Side-chain choices in a nanobody against Immunity protein 27

A tryptophan in a loop is the landmark of this site on Immunity protein 27, which belongs to a bacterial polymorphic toxin system. The site also takes in a glycine-rich loop, several strands and a helix bearing glutamates.

Target sequence: MNSNMIDHSEVEIAGRWIEADGKIRPDEACHRIEQLTEKHLTQIVNSPIGGDWEILYRDPSDGRYWEKTYPQGEMQGGGPPCLRAIDIAEARSKYDVAGS

Starting nanobody (VHH): QVQLQESGGGLVQAGGSLRLSCAASGRTSNIYAMGWFRQAPGKEREFVAAVNGIGGSTYYADSVKGRFTISRDNAKNTVFLQMNSLKPEDTAVYYCAGSPFGGDQYGPEDYKYWGKGTQVTVSS

Predicted complex (target, then binder):
Amino acid sequence: MNSNMIDHSEVEIAGRWIEADGKIRPDEACHRIEQLTEKHLTQIVNSPIGGDWEILYRDPSDGRYWEKTYPQGEMQGGGPPCLRAIDIAEARSKYDVAGS
Amino acid sequence: QVQLQESGGGLVQAGGSLRLSCAASGRTSNIYAMGWFRQAPGKEREFVAAVNGIGGSTYYADSVKGRFTISRDNAKNTVFLQMNSLKPEDTAVYYCAGSPFGGDQYGPEDYKYWGKGTQVTVSS
Repeated sequence: MNSNMIDHSEVEIAGRWIEADGKIRPDEACHRIEQLTEKHLTQIVNSPIGGDWEILYRDPSDGRYWEKTYPQGEMQGGGPPCLRAIDIAEARSKYDVAGS
Repeated sequence: QVQLQESGGGLVQAGGSLRLSCAASGRTSNIYAMGWFRQAPGKEREFVAAVNGIGGSTYYADSVKGRFTISRDNAKNTVFLQMNSLKPEDTAVYYCAGSPFGGDQYGPEDYKYWGKGTQVTVSS
């Protein structure tokens, strides 16, 4: 099984910052999100409003849509990433998928 | 795959100014923070300036505060370094760097993507 796969039961992968030696570092979920968005998920489009900070992906293995956002963006260091499954209605509404 | 391309380096007299640009291409959605490092001959690569994504927080090395300004055009995936009041000790190869994560990232080990560098030479 490829470690870059997402189980069908998963609907959210939420990163967190870890503080070590006065420095903010990504946790394992942050690294997993980075690997999934780089090596597994297909990038579709950025949000018209959120730009680079709200990005729609599609999982080619099961066709689900995922968005990467930064829900705690005001946090020191700009907040950790979060990858959340969304349905096609939300994908079309928020990301203008029909025009792609 | 992310590619970073620096431009704007060159030869300048002490007291002069240069503006460096760094354009990101490829999977630019994997870049949250962008920054500049520099390396003079025989020295370790050192932090110069960085800017985070959301919020746009900027950070500077003490040696360049007040003289250098980092800025970012998120729509064009480009970061700039305006370098004023240049000194001979600013002579170095300047590298653009990108990280998929935010934070107070001052070390080169915190950055994943690197440009090939652009030479800045400040004559006395």

Residues are numbered sequentially along each chain, without an antibody numbering scheme. Nothing here is measured in a laboratory: the structures are predicted, and each effect is judged from the computed interface.

In the starting model, the binder's CDR1 and CDR2 loops meet the landmark, target Trp53. CDR1 also reaches the target's helix, while CDR3 spans that helix and the region around target Lys23. Each mutant is compared with the parent, meaning the best design so far.

1. The swap p.Arg27Glu reverses a charge in CDR1, where the arginine hydrogen-bonds to the backbone of target Thr37 and rests against Glu38. Its predicted effect on affinity is detrimental, so the parent stays. The mutant cannot be placed reliably on the target, but repulsion between the new carboxylate and target Glu38 is a plausible cause.

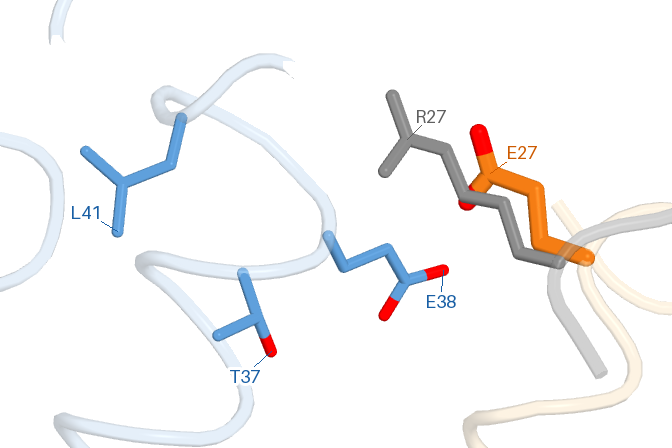
The swap p.Arg27Glu is shown with the old side chain gray, the new one orange, and target Thr37, Glu38 and Leu41 blue. Here and below, any dashes link polar atoms that lie close in one sampled model; the text counts only contacts that most of the models share.

2. In p.Arg27Lys, the same arginine beside target Thr37 and Glu38 becomes a smaller cation. This change strengthens predicted binding, and the mutant becomes the parent. Lys27 hydrogen-bonds to the backbone of target Glu38, binder Asn30 now leans on that glutamate, and framework Asn74 leaves target Trp53. Lysine may fit the helix end better while keeping a charge that suits an acidic neighbour.

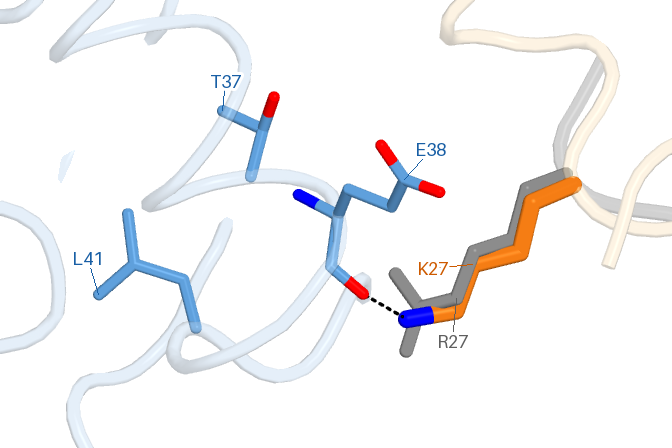
The swap p.Arg27Lys appears beside target Thr37, Glu38 and Leu41.

3. The swap p.Asn30Gln lengthens a CDR1 amide that hydrogen-bonds to target Thr37 and touches Glu38. Introducing it is expected to raise binding greatly, and it is carried forward. Gln30 keeps those interactions, lies against Thr37 and adds a hydrogen bond to the backbone of target Glu34. The extra methylene probably lets the amide reach further along the helix.

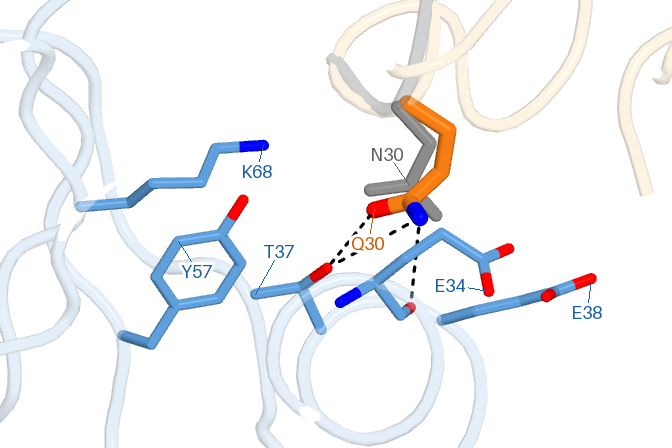
Target Glu34, Thr37 and Glu38 are drawn around p.Asn30Gln.

4. With p.Pro100Phe, an aromatic ring replaces the CDR3 proline that sits against target Glu34. The prediction is that this severely impairs binding, so proline stays. Phe100 touches target Ile33, Glu34 and Pro81, and binder Tyr32 gains a hydrogen bond to the backbone of target Gly79. These added contacts do not explain the loss; perhaps the loop depends on proline's restricted backbone.

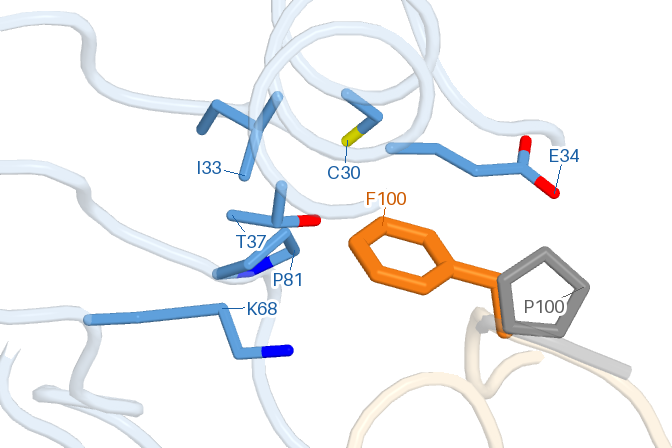
The swap p.Pro100Phe is shown with target Ile33, Glu34 and Pro81.

5. The swap p.Asp104Leu removes a CDR3 carboxylate that, in the parent, lies against target Lys23 and hydrogen-bonds to the backbone of Ile24. Against the target, the modelled mutant performs worse than the parent and is dropped. Leu104 only grazes target Gly77. Its side chain cannot accept a hydrogen bond or complement a nearby lysine, which likely accounts for the decline.

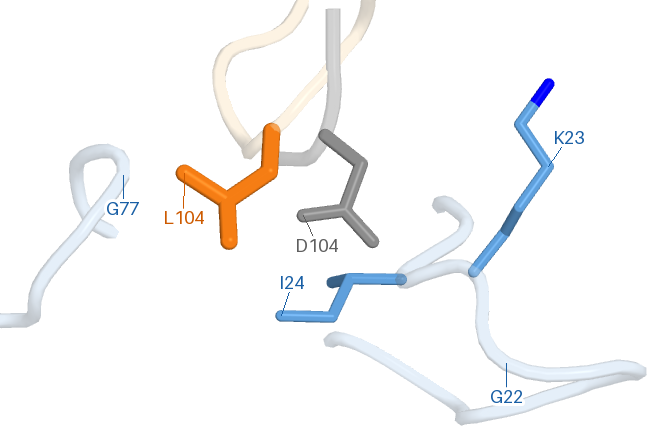
Target Lys23, Ile24 and Gly77 accompany p.Asp104Leu.

6. In p.Lys112Ile, a branched hydrocarbon replaces the CDR3 lysine that rests on target Glu34 and forms salt bridges with Glu34 and Glu38. The computed verdict is that binding is greatly worsened, and lysine is retained. No dependable arrangement of the complex emerges. The likely cost is the loss of charge pairing with the acidic helix.

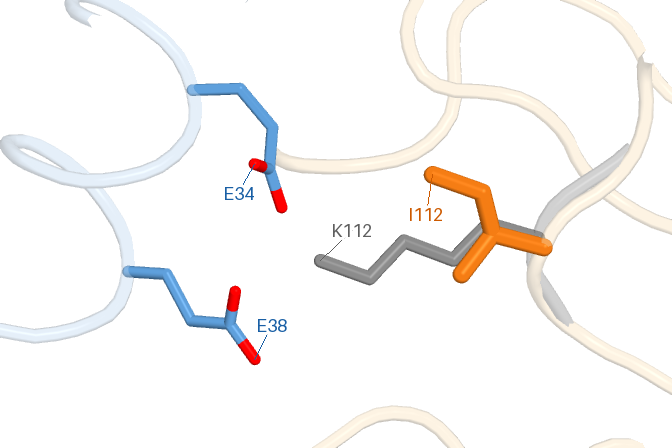
The p.Lys112Ile mutant is overlaid on the parent's pose beside target Glu34 and Glu38.

7. The swap p.Phe101Tyr adds a hydroxyl to a CDR3 ring nestled among target Trp17, Pro26, Cys30, His31, Glu34 and Pro81. The expected effect on affinity is strongly detrimental, and the parent stands. The mutant's placement is uncertain, so its contacts cannot be read. This largely nonpolar pocket may offer the hydroxyl neither room nor a partner.

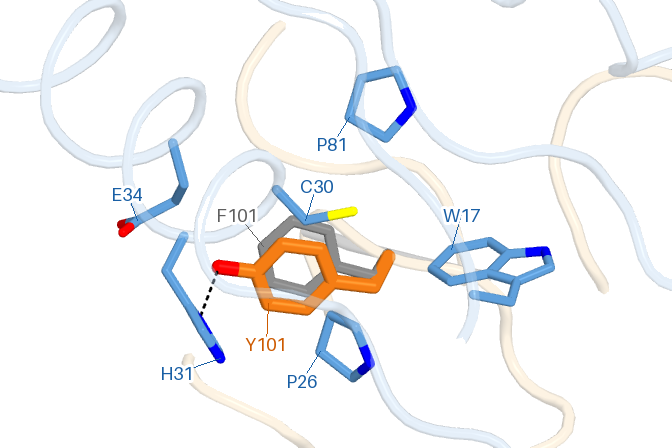
The swap p.Phe101Tyr is drawn among target Trp17, Pro26, Cys30, His31, Glu34 and Pro81.

8. With p.Asp110His, an imidazole replaces a CDR3 acid that forms a salt bridge with target Lys23. This change weakens modelled binding and is not kept. His110 lies against target Arg25 instead, and binder Asp104 loses its packing against Lys23. A mostly neutral histidine is probably a poor substitute for an anion at this basic patch.

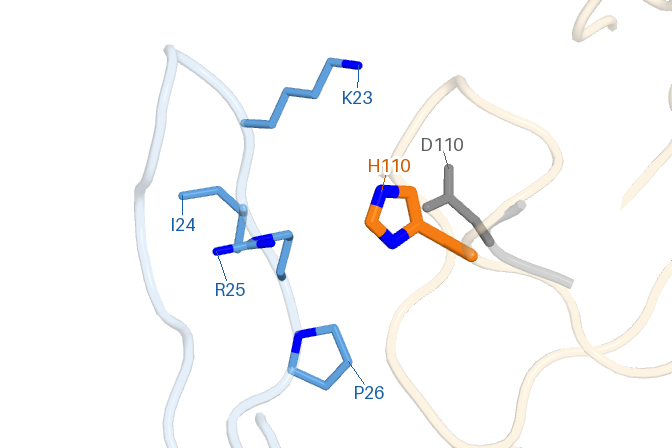
Target Lys23 and Arg25 are shown near p.Asp110His.

9. The swap p.Ser29Leu enlarges a CDR1 residue that hydrogen-bonds to target Gln43 through its side chain and to Lys68 through its backbone. Introducing it is predicted to lower binding sharply, so serine remains. The model gives no trustworthy pose. Leucine lacks the hydroxyl, and its bulk may also push the loop away from the target's strands.

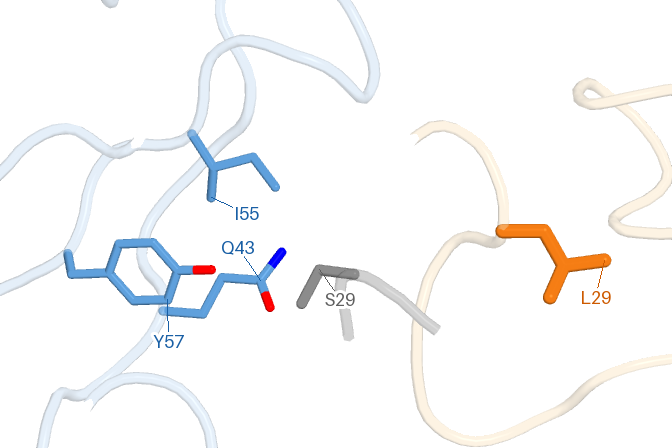
The p.Ser29Leu mutant is overlaid on the parent's pose with target Gln43, Ile55 and Tyr57.

10. In p.Tyr32Phe, the hydroxyl comes off a CDR1 ring that contacts target Trp53, Tyr70 and Gly78. By the prediction, this probably improves binding, and the mutant becomes the parent. Phe32 touches the same residues, while the backbone hydrogen bond between binder Gly103 and target Gly77 disappears. The contacts do not explain the gain, though shedding the hydroxyl may make the side chain easier to bury.

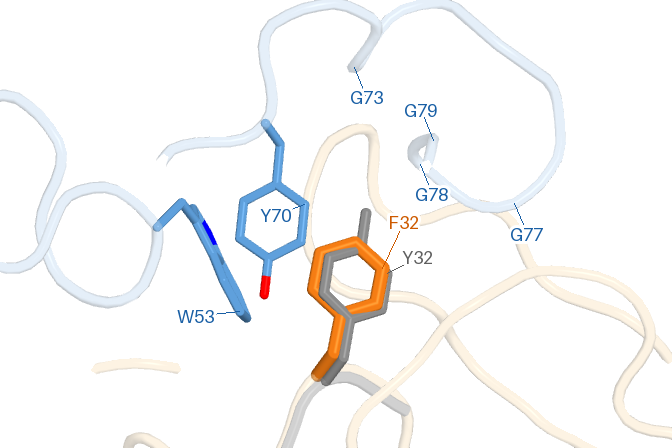
The swap p.Tyr32Phe appears with target Trp53, Tyr70 and Gly78.

11. The swap p.Pro100Phe is now made in the parent carrying Phe32, whose CDR3 proline still rests on target Glu34. Against the target, this mutant is computed to perform far worse than the parent and is discarded. Phe100 reaches target Ile33 as well as Glu34. Again, wider contact seems unable to make up for the shape that proline may give the loop.

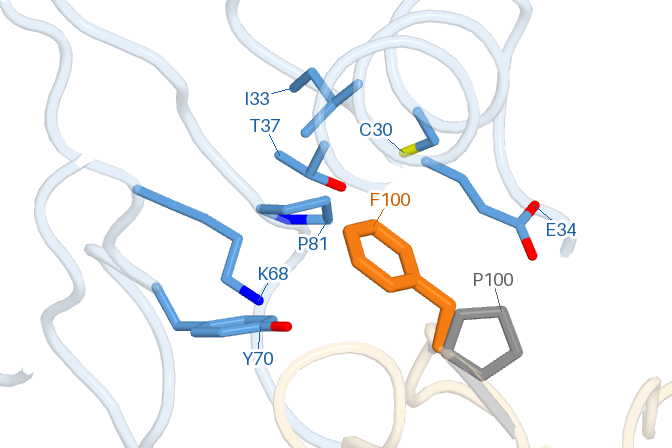
Target Ile33, Glu34 and Pro81 are drawn around p.Pro100Phe.

12. With p.Asp104Leu, the current parent exchanges a CDR3 aspartate that touches target Lys23 and Ile24 and hydrogen-bonds to the Ile24 backbone. The verdict on predicted binding is that it is much worsened, so aspartate stays. Leu104 settles against target Pro26, while binder Phe32, Asn52 and Ile54 lose touch with target Gly78, Gly77 and Gly73, respectively. The aspartate's hydrogen bond may therefore help seat the other loops too.

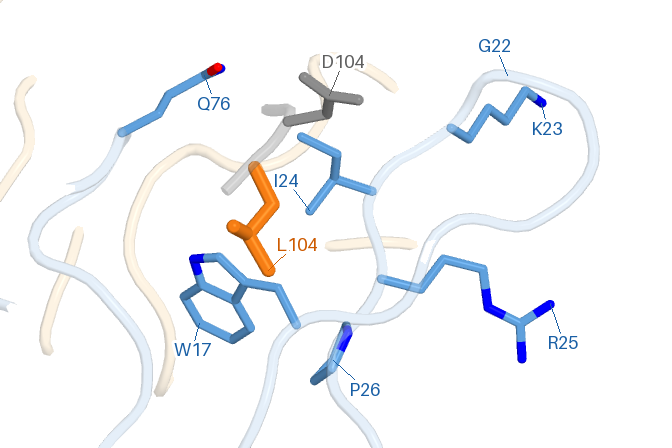
The swap p.Asp104Leu is shown with target Lys23, Ile24 and Pro26.

13. The swap p.Tyr59Gly removes a CDR2 side chain that only brushes target Gln76 and Gly77. Essentially no effect on affinity is expected, and the parent is kept. Gly59 makes no consistent contact with the target. The ring probably contributes little from the edge of the interface.

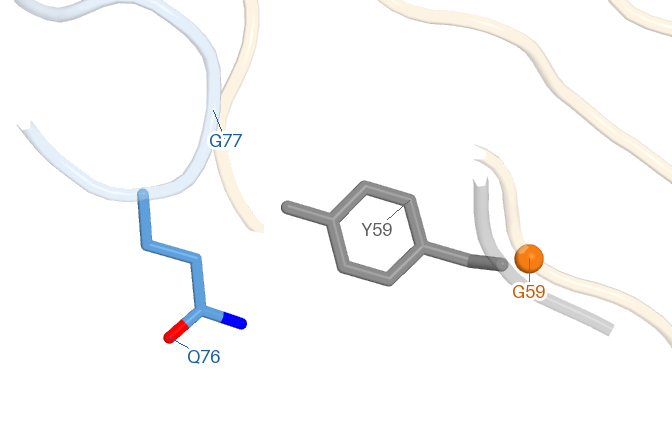
Target Gln76 and Gly77 appear beside p.Tyr59Gly.

14. In p.Phe32Val, a small branched residue replaces the CDR1 ring lying against target Trp53, Tyr70 and Gly78. This change leaves predicted binding about as it is, and the parent keeps Phe32. Val32 holds only Trp53, and binder Asn52, Ile54 and Phe101 lose contact with target Gly77, Gly73 and Pro81, respectively. The thinner interface does not explain the tie, which suggests that an aromatic ring is not essential here.

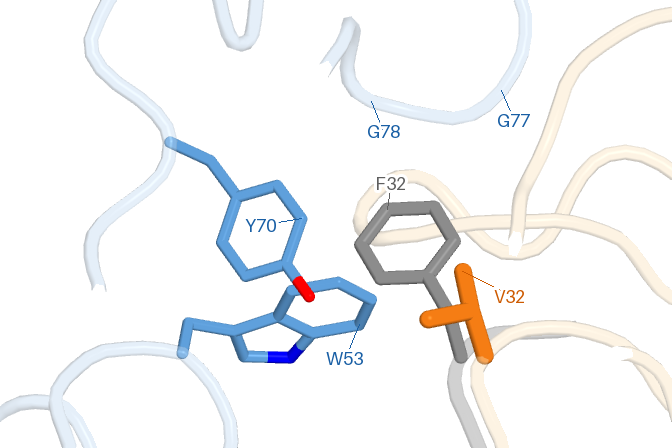
The swap p.Phe32Val is drawn with target Trp53, Tyr70 and Gly78.

15. The swap p.Phe32Leu puts a longer aliphatic side chain in place of the same ring on target Trp53, Tyr70 and Gly78. Introducing it is expected to lower binding greatly, and it is dropped. Leu32 retains only Tyr70. Binder Ile54 trades target Tyr70 and Gly73 for Asp52, and binder Asn52 leaves target Gly77. Tyrosine, phenylalanine and valine all reach Trp53 from position 32, so losing that contact may be what sets leucine apart.

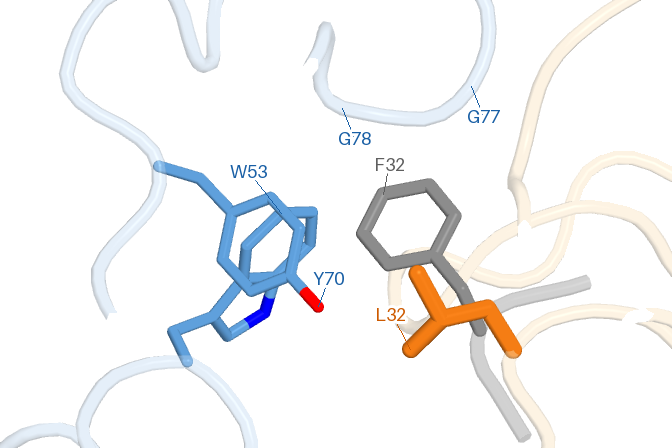
Target Trp53, Tyr70 and Gly78 are shown around p.Phe32Leu.

16. With p.Phe101Tyr, the current parent gains a hydroxyl on the CDR3 ring enclosed by target Trp17, Pro26, Cys30, His31, Glu34 and Pro81. In the model this severely impairs binding, and phenylalanine remains. Once more the complex has no reliable geometry. A similar result in two parents supports the inference that the pocket disfavors a polar tip on the ring.

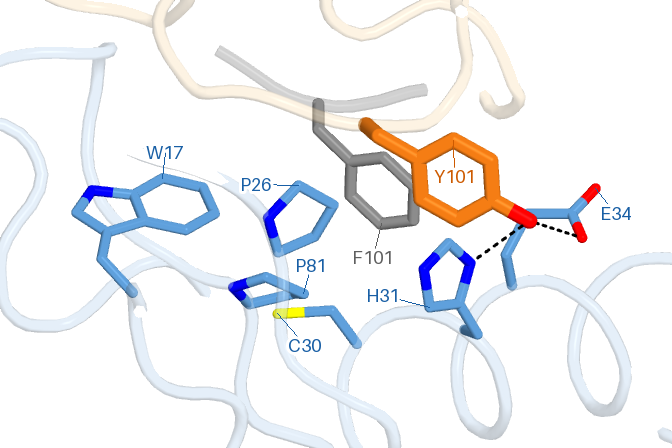
The swap p.Phe101Tyr appears among target Trp17, Pro26, Cys30, His31, Glu34 and Pro81.

17. The swap p.Tyr113Asn exchanges a CDR3 ring in glancing contact with target Glu34 for a small amide. Against the target, the mutant is predicted to perform far worse than the parent and is set aside. It cannot be positioned with confidence, and so slight a contact does not explain so large a loss. The tyrosine may support the conformation of CDR3 from within the binder.

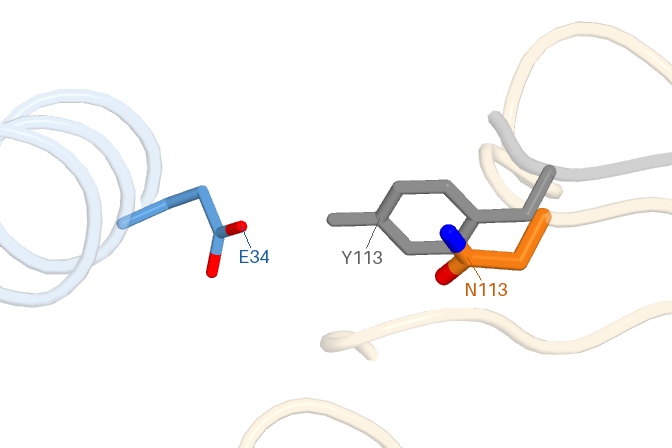
Target Glu34 is drawn beside p.Tyr113Asn.

18. In p.Gly53Ser, a side chain is added to a CDR2 position that just skims target Trp53. The computed verdict is that binding is greatly worsened, so glycine stays. Binder Ser53 lightly touches target Asp52, and binder Ile54 gains that aspartate while losing target Gly73. Target Gly77 now meets binder Phe32 instead of Asn52. These shifts suggest that glycine permits a loop shape or close approach that serine disturbs.

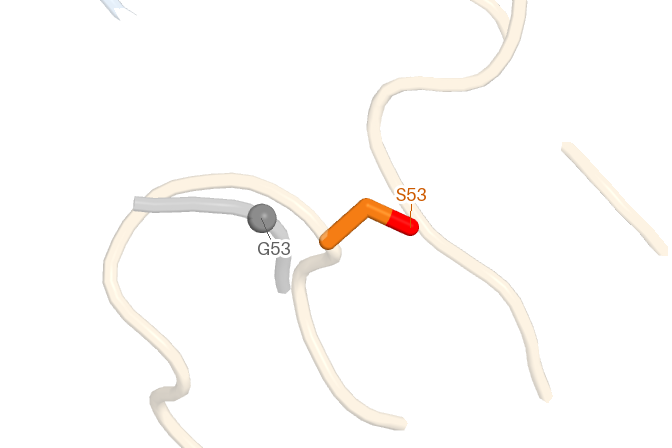
The swap p.Gly53Ser is shown with the parent overlaid on the mutant's pose and no target residue near enough to draw.

The best design overall is p.Arg27Lys/p.Asn30Gln/p.Tyr32Phe. All its swaps lie in CDR1, its interface is modelled with confidence, and it is predicted to bind far better than the starting nanobody.

Final sequence: QVQLQESGGGLVQAGGSLRLSCAASGKTSQIFAMGWFRQAPGKEREFVAAVNGIGGSTYYADSVKGRFTISRDNAKNTVFLQMNSLKPEDTAVYYCAGSPFGGDQYGPEDYKYWGKGTQVTVSS

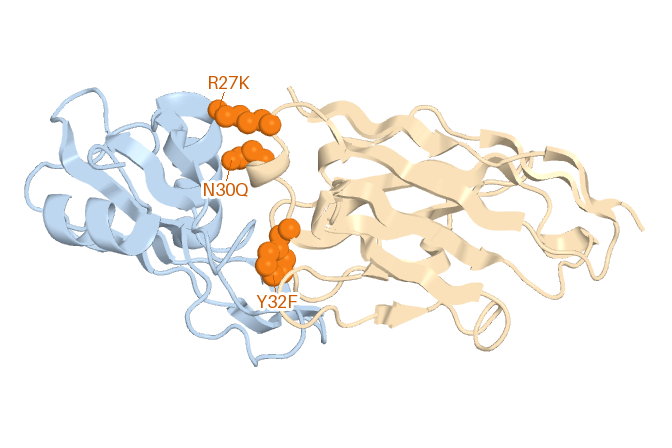
The final complex shows the target in pale blue and the binder in pale orange, with the side chains of p.Arg27Lys/p.Asn30Gln/p.Tyr32Phe as orange spheres.

For this target, the predictions favor matching each charged patch. Along the acidic helix, they prefer lysines at binder positions 27 and 112 and a glutamine at 30, long enough to hydrogen-bond to both target Thr37 and the Glu34 backbone. Near target Lys23, they prefer aspartates at binder positions 104 and 110. Binder Glu109 also pairs with that lysine, although it is untested.

The nonpolar contacts appear to depend on shape. The models favor phenylalanine at binder position 101, in the pocket beside target Trp17, and a nonpolar residue at 32 that reaches target Trp53, as phenylalanine and valine do. They also favor keeping binder Ser29, which bonds to the target's strands, along with Gly53, Pro100 and Tyr113, which may shape the loops. Binder Tyr59 seems dispensable. The choices they disfavor are an acid at 27, leucine at 29 or 32, phenylalanine at 100, a ring hydroxyl at 101, and giving up the charges at 104, 110 or 112.